Designing a nanobody against a DUF7674 domain-containing protein

The target is a DUF7674 domain-containing protein from Paenibacillaceae: MDYEELINYLLIQFPSLKEEYLENEHMHGLPHCVYETILVPEIEVWCKTKNDNNLVKLSDFLEELLLSDDSKIKEVVNVSVLEPIVLGSKDIIPYLSRHLHEVSQQELDYWQKRYSINDN

The starting nanobody, numbered sequentially along its chain, is: QVQLQESGGGLVQAGGSLRLSCAASGTIDSIVQSGWYRQAPGKEREFVAAIYRSGITDYADSVKGRFTISRDNAKNTVYLQMNSLKPEDTAVYYCAVFVRAPGVRFAKVYWGQGTQVTVSS

Predicted structure:
């Protein structure tokens, strides 16, 4: 899988996102936009509603992407999923972390540390 | 609620340059992406360039190497530097921002009114 397949792969794994994607043609072909504006809000909903089935699928999905040899794929996960969660959705992090695998948790920890430095 | 003010369009000879500006005001902390789209007469609106919160940029293939998107966070303004302009770049250029607030499920897009760019041969 490569960077250009990221949107299709997301919609295959999470078919419920397809309607929102199709209704927003201006996002088509922009993985960073789609992941931050469509996937991240769903992650928030899944955490708040304790949708563990989708969170287990999500954790496997994110770990697979972060293990990719393609740095552009890892960049989408880091800056268009994990960083936005740390910046705007801190309240879901404890519940999300219960599901994350090792690499995903390490990357999330990096972003949390990066944005907490000024708290000292 | 985001308000957009576009400027910088006009008439230019082929090979020339223009710089478009898009100033944002309102609830700008919720902006996850800013970008430029364009619509030529008789064609559908097409993507030109985007800049994300992280600073990452995306470009349409037709403008790569000629156009540069940038942002001034102090002025909440996004720019599109257009160099080596061609008659094919003639279009109305629209600023767009994508907004997502915490607790809101769907992102909302806000559009500027557009600015005309005309490139004469």
């Amino acid at each position: 899988m490569d960077y250009e397949e990221l949107i299709n792969y997301l919609l295959i794994q999470f078919p419920s996102l397809k309607e929102e994607y199709l209704e927003n043609e201006h996002m088509h072909g922009l993985p960073h936009c789609v992941y931050e504006t469509i996937l991240v809000p769903e992650i928030e909903v899944w955490c708040k509603t304790k949708n563990d089935n989708n969170l287990v699928k999500l954790s496997d999905f994110l770990e697979e992407l972060l293990l990719s040899d393609d740095s552009k794929i890892k960049e989408v996960v880091n800056v268009s999923v994990l960083e936005p969660i740390v910046l705007g959705s801190k309240d879901i992090i404890p519940y999300l972390s219960r599901h994350l695998h090792e690499v995903s948790q390490q990357e999330l920890d990096y972003w949390q540390k990066r944005y907490s430095i000024n708290d000292n | 609620q985001v308000q957009l003010q576009e400027s910088g369009g006009g008439l230019v000879q082929a090979g020339g340059s223009l710089r478009l500006s898009c100033a944002a005001s309102g609830t700008i902390d919720s902006i996850v992406q800013s970008g430029w789209y364009r619509q030529a007469p008789g064609k559908e609106r097409e993507f030109v360039a985007a800049i994300y919160r992280s600073g990452i940029t995306d470009y349409a293939d037709s403008v790569k190497g000629r156009f540069t998107i940038s942002r001034d966070n102090a002025k909440n303004t996004v720019y599109l530097q257009m160099n080596s302009l061609k008659p094919e770049d003639t279009a109305v250029y629209y600023c767009a921002v994508f907004v997502r607030a915490p607790g809101v499920r769907f992102a909302k897009v806000y559009w500027g009114q557009g600015t005309q760019v005309t490139v004469s041969s």

Every structure here is computed rather than measured, so read each effect on binding as a prediction.

1. How does R53K look for binding? Poor; predicted binding deteriorates sharply against the starting design, our first running best. In the binder's CDR2 loop, R53 forms a salt bridge with target E36. Lysine keeps the positive charge, yet this candidate cannot be placed on the target with confidence. Charge alone seems insufficient, and arginine's longer reach and broad hydrogen-bonding tip may matter too.

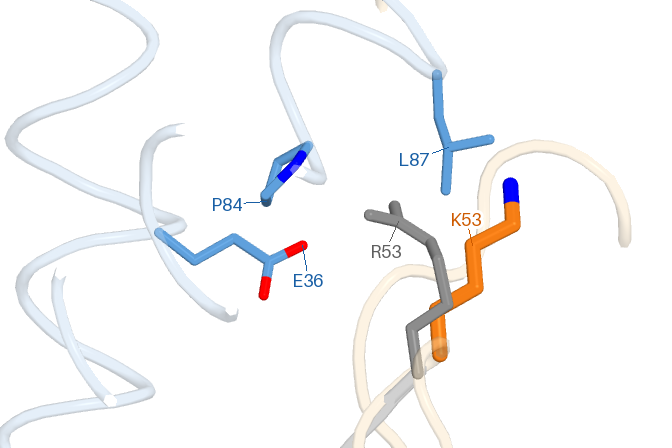
R53K is shown with the old side chain in gray, the new one in orange, and target E36, P84 and L87 in blue. Throughout, dashed lines are the polar contacts of just the one model drawn; a bond that most other predictions lack is treated as absent in the text.

2. Which better describes the Y52L candidate: a stronger binder than the running best, or a weaker one? A weaker one, by prediction. Binder Y52, also in CDR2, rests against target H32 and C33. With leucine, no reliable bound arrangement emerges. A shorter, branched side chain may be unable to cover this patch as a flat ring does.

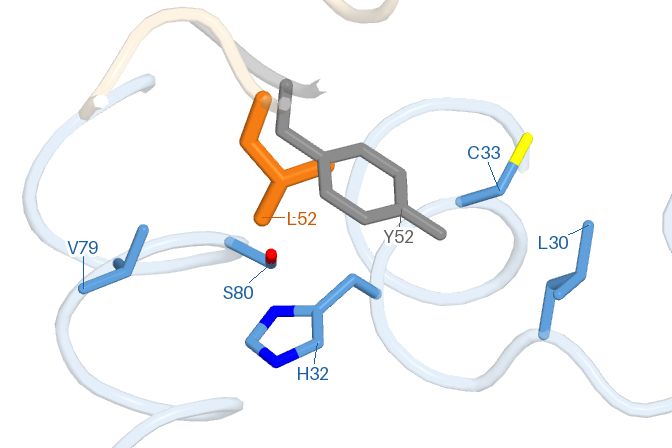
Y52L is shown with target L30, H32, C33, V79 and S80.

3. Could V32H boost the binder's affinity for the target? No, it is predicted to reduce binding. The binder's V32, in CDR1, lies against target E36. Histidine is larger and more polar, and may fit badly where a compact valine sits, though the modeled complex is too uncertain to show its contacts.

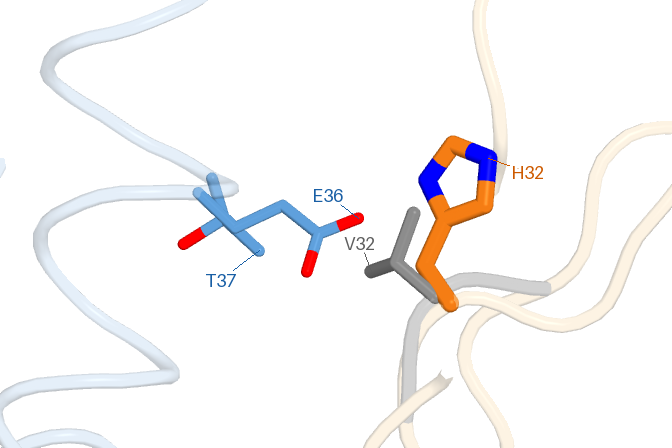
V32H is laid onto the earlier design's pose beside target E36 and T37.

4. How does A107R look for binding? Unfavorable; modeled binding declines. Binder A107, in CDR3, sets its methyl group against target T37. Arginine puts a long, charged chain in that spot, and the binder's placement becomes doubtful. Lack of room is a plausible cause.

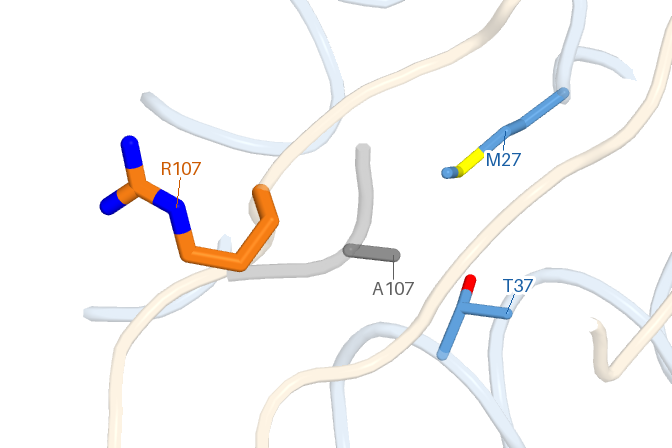
A107R is shown with target M27 and T37.

5. Is the R105N candidate a stronger or a weaker binder than the running best? A much weaker one, according to the prediction. The binder's R105, in CDR3, pairs with target E42 in a salt bridge. Asparagine is neutral and far shorter, so it cannot replace that charge pair. The candidate has no dependable bound structure, which suggests that the bridge helps anchor the loop.

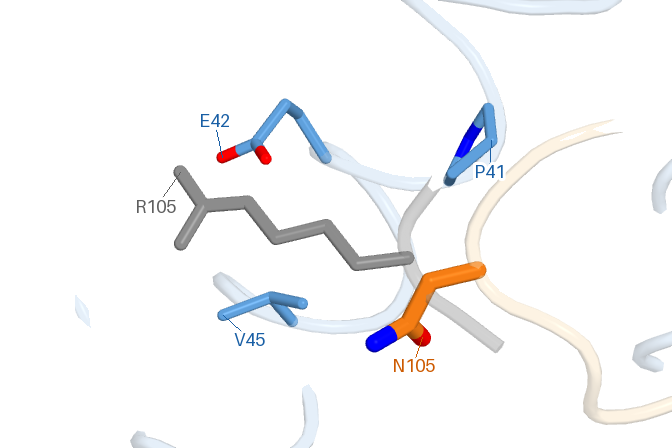
R105N is shown with target P41, E42 and V45.

6. Could V104I tighten the binder's hold on the target? No, computed binding stays about level. Binder V104, in CDR3, only grazes target P41, and isoleucine makes no lasting contact at all. An extra carbon presumably offers little when there is no surface to bury it against. The starting design remains the running best.

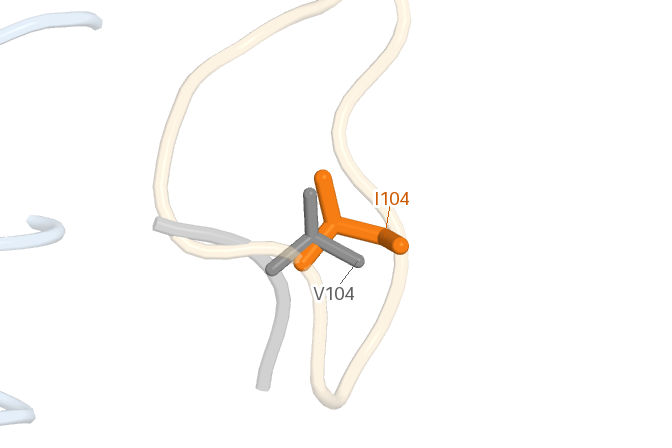
V104I is shown with no target residue near enough to be drawn.

7. What does Y52W do for binding? It weakens predicted binding greatly. The binder's tyrosine ring lies on target H32 and C33, whereas the tryptophan candidate finds no convincing position on the target. Both the smaller leucine and the larger tryptophan lose ground, so this CDR2 site appears to need a particular shape beyond a hydrophobic surface.

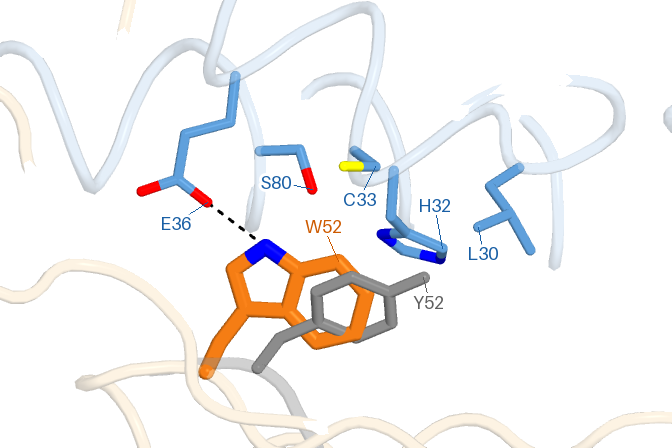
Y52W is shown with target L30, H32, C33, E36 and S80.

8. Which better describes the G103Q candidate: stronger than the running best, or weaker? A stronger binder, in the prediction. Binder G103, in CDR3, only brushes target E44 and K48. Glutamine packs against both, hydrogen-bonds to target K48 and D91, and adds a backbone hydrogen bond to target E44. Its neutral amide can donate and accept hydrogen bonds, which probably suits this patch of mixed charges. G103Q is carried forward.

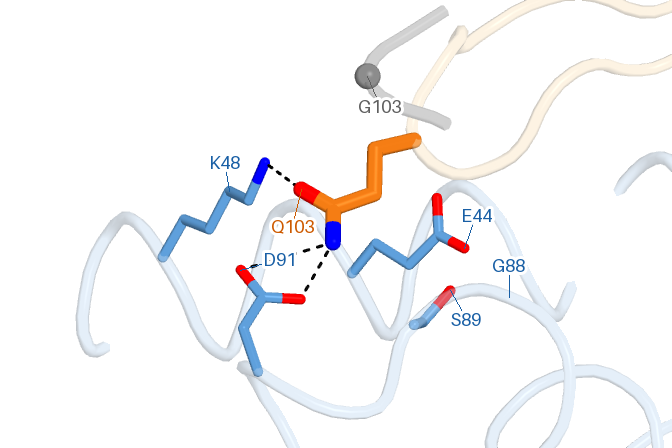
G103Q is shown with target E44, K48, G88, S89 and D91.

9. Could R53L boost affinity for the target? No, it is expected to reduce binding severely. Leucine gives up the CDR2 salt bridge to target E36 and leans on target P84 and L87 instead. Binder F106 gains contact with target I38, P41 and E42, but binder I56, D58 and F98 lose their packing against target H32, L30 and M27, respectively. The new contacts apparently cannot make up for the missing charge pair and these other losses.

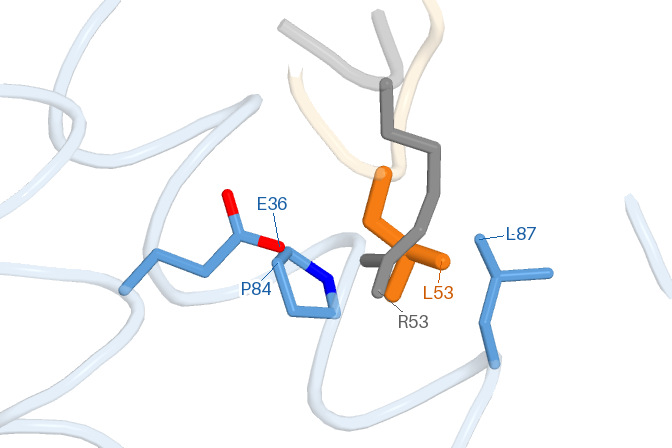
R53L is shown with target E36, P84 and L87.

10. How does Q33S look for binding? Poor; computed binding falls far below the running best. The binder's Q33, in CDR1, sits against target C33. Serine is still polar but may be too short to fill that space. The candidate's bound position is uncertain, so its contacts cannot confirm this reading.

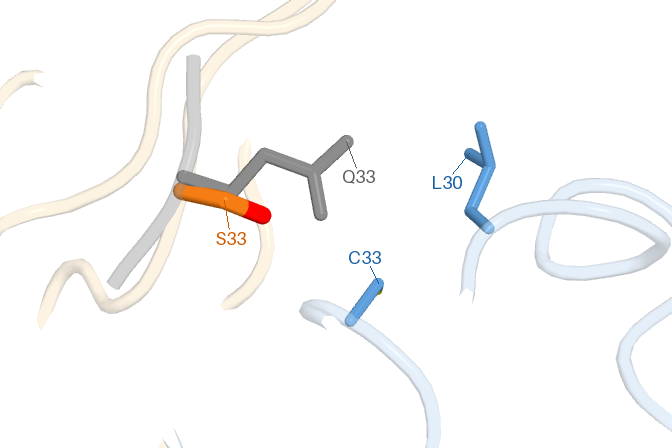
Q33S is shown with target L30 and C33.

11. Does D58E make a stronger binder than the running best, or a weaker one? A stronger binder, as modeled. Binder D58, in CDR2, touches target L30. Glutamate carries the same charge on a chain one carbon longer, and it forms a hydrogen bond with target Y3. The added reach likely brings the carboxylate within range of that tyrosine. The running best is now G103Q + D58E.

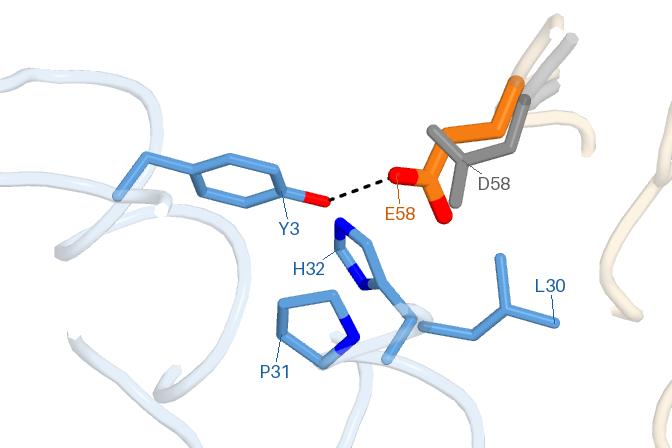
D58E is shown with target Y3, L30, P31 and H32.

12. Could F98D raise the binder's affinity? Yes, it is predicted to boost binding. Binder F98, in CDR3, covers target H26, M27 and C33. Aspartate keeps only the contact with H26 but adds a hydrogen bond to it, and a carboxylate may be a better partner for that histidine's polar ring. Elsewhere, binder R105 gains packing against target V45, binder P102 leaves target G88, and binder Q103 loses its backbone hydrogen bond to target E44. The running best becomes G103Q + D58E + F98D.

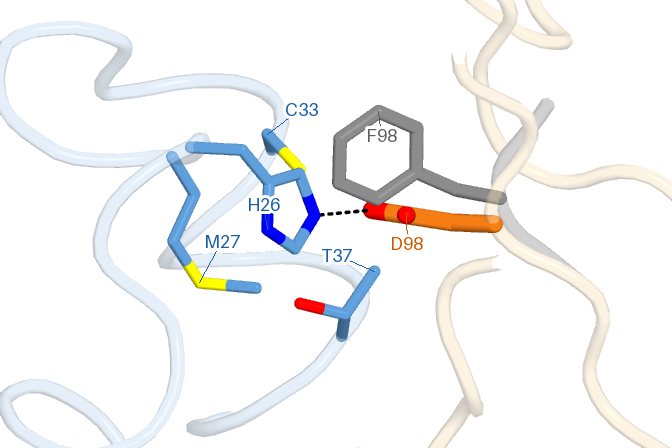
F98D is shown with target H26, M27, C33 and T37.

13. How does Q33S look on this running best? Unremarkable, with predicted binding essentially unchanged. Binder Q33 packs against target C33, which serine only skims. The same mutation is very costly in candidate 10, so D58E + F98D may have made the interface less reliant on this CDR1 contact, though neither can be credited alone. The running best keeps its glutamine.

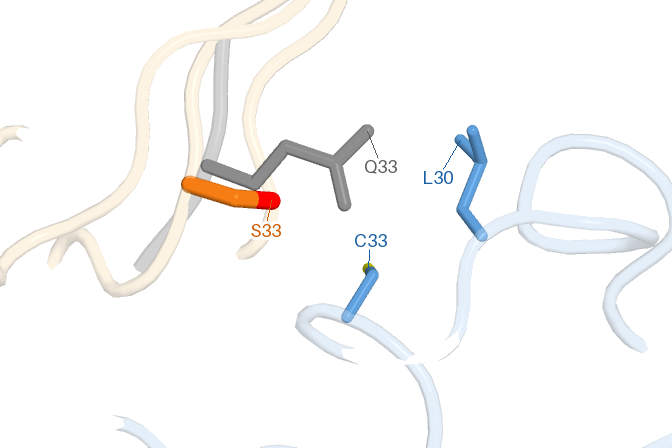
Q33S is shown beside target L30 and C33.

14. Which better describes Y52W in the present background: a stronger binder or a weaker one? A weaker one, the prediction says. Tryptophan keeps the tyrosine's contacts with target H32 and C33 and also reaches target L30. However, binder Q33 loses its contact with target C33, and binder R105 parts from target V45. The larger ring seems to gain its extra surface at the expense of other parts of the interface.

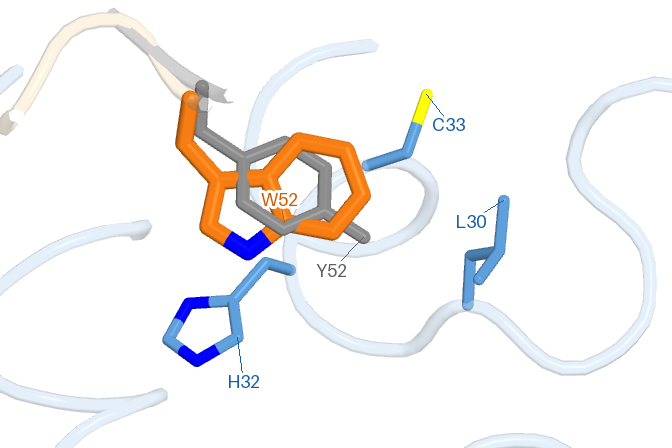
Y52W is shown with target L30, H32 and C33.

15. Could D98Y strengthen binding to the target? No, modeled binding drops steeply. Like the binder's aspartate, tyrosine hydrogen-bonds to target H26 and packs against it, and it also reaches target M27 and C33. Meanwhile, binder V32 loses contact with target E36 and T37. Aspartate outdoes both aromatic residues at this CDR3 position, which suggests that small size or negative charge matters beyond the hydrogen bond itself.

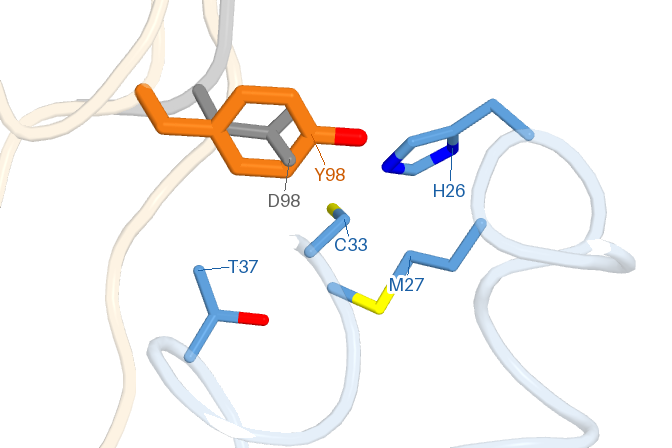
D98Y is shown with target H26, M27, C33 and T37.

16. How does Y52R look for binding? Very poor; predicted binding deteriorates greatly. Arginine retains the tyrosine's contact with target H32 but not with target C33. Binder V32 also comes away from target E36 and T37, and binder R53 loses a hydrogen bond to the backbone of target V79. A flexible, charged chain probably cannot seat CDR2 and its neighbors as the tyrosine ring does.

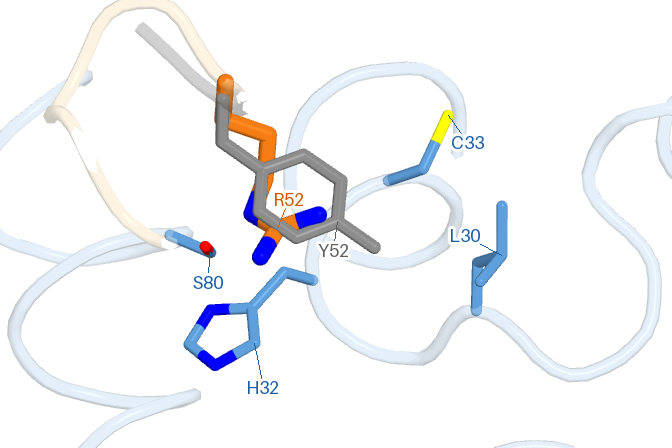
Y52R is shown with target L30, H32, C33 and S80.

17. Is the Q33G candidate stronger or weaker than the running best? Weaker, as computed. Without a side chain, this CDR1 position loses target C33 and has no stable partner. Binder E58 gains contact with target H32, but binder R53 loses its salt bridges to target E36 and E83 and its hydrogen bond to the backbone of target V79. Since serine is tolerated in this background, glycine's flexibility may be more to blame than the lost packing.

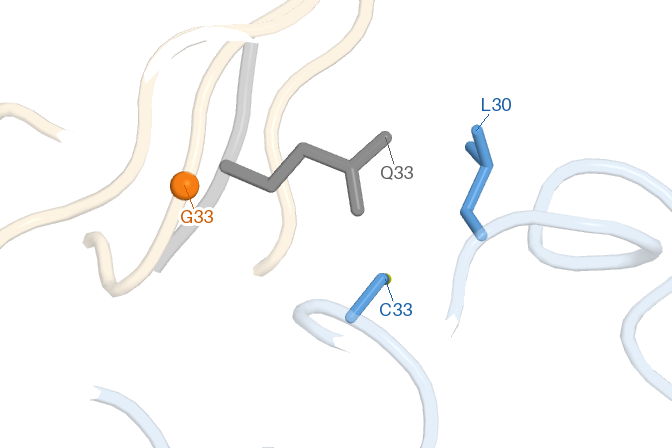
Q33G is shown with target L30 and C33.

18. Could I56Y boost the binder's affinity for the target? No, it is expected to reduce binding. Binder I56, in CDR2, lies against target H32 and E75. Tyrosine keeps both contacts, hydrogen-bonds to both residues and touches target V79. Yet binder R53 loses its bridges to target E36 and E83 and its bond to the backbone of target V79. Making room for the ring appears to cost more at that arginine than it gains locally.

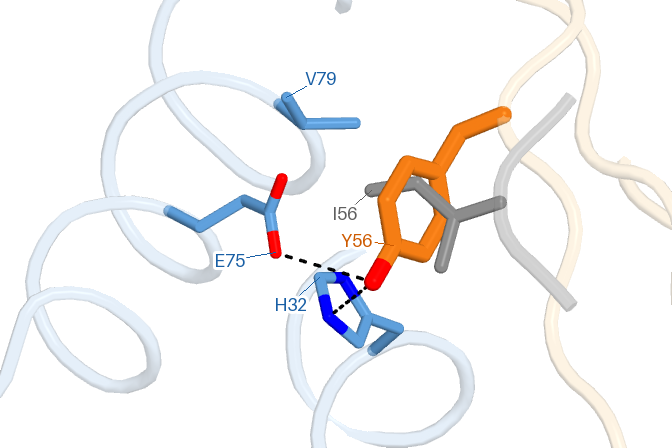
I56Y is shown with target H32, E75 and V79.

The best design overall is D58E + F98D + G103Q, which has a confidently modeled interface and is predicted to bind far better than the start. Its sequence is: QVQLQESGGGLVQAGGSLRLSCAASGTIDSIVQSGWYRQAPGKEREFVAAIYRSGITEYADSVKGRFTISRDNAKNTVYLQMNSLKPEDTAVYYCAVDVRAPQVRFAKVYWGQGTQVTVSS

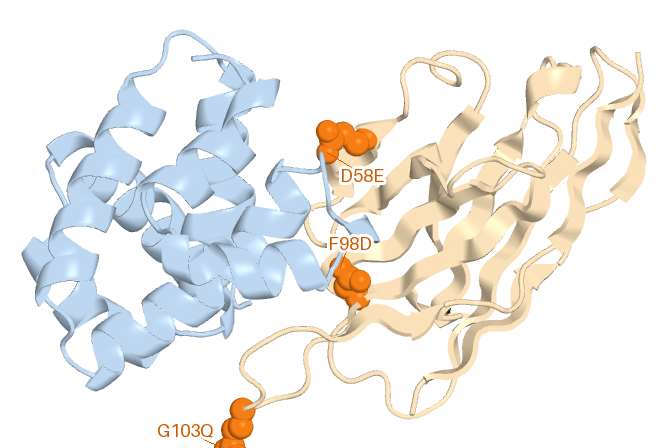
The whole final complex shows the target in pale blue, the binder in pale orange, and the side chains that differ from the start as orange spheres.

The predictions favor a binder that meets this target's acidic helices with arginines. Binder R53 bridges target E36 and E83 and bonds to the backbone of target V79, and neither lysine nor leucine can stand in for it. Binder R105 pairs with target E42, a role asparagine cannot fill. Binder R100 pairs with target E44, although no candidate tests it.

Around those charges, the predictions favor closely fitted side chains. On the binder, that means tyrosine at 52 against target H32 and C33, isoleucine at 56 against target H32 and E75, and compact residues at 32 and 107 near target T37. Binder position 33 does well with glutamine and accepts serine only in the later background. The binder's framework supplies further, untested contacts, with Y37 and W111 on target H26 and F47 on target L30.

The predicted gains come from polar side chains of suitable length: binder E58 reaching target Y3, binder D98 bonding to target H26, and glutamine at binder position 103. That glutamine engages target E44, K48 and D91 when introduced, but it is not among the final model's main contacts, so its lasting role is less certain.

The changes to avoid, by these predictions, are leucine, tryptophan or arginine at binder position 52, glycine at 33, and bulky replacements at 32, 56, 98 or 107. Be wary of a mutation that adds contacts locally while loosening others, especially those of binder R53.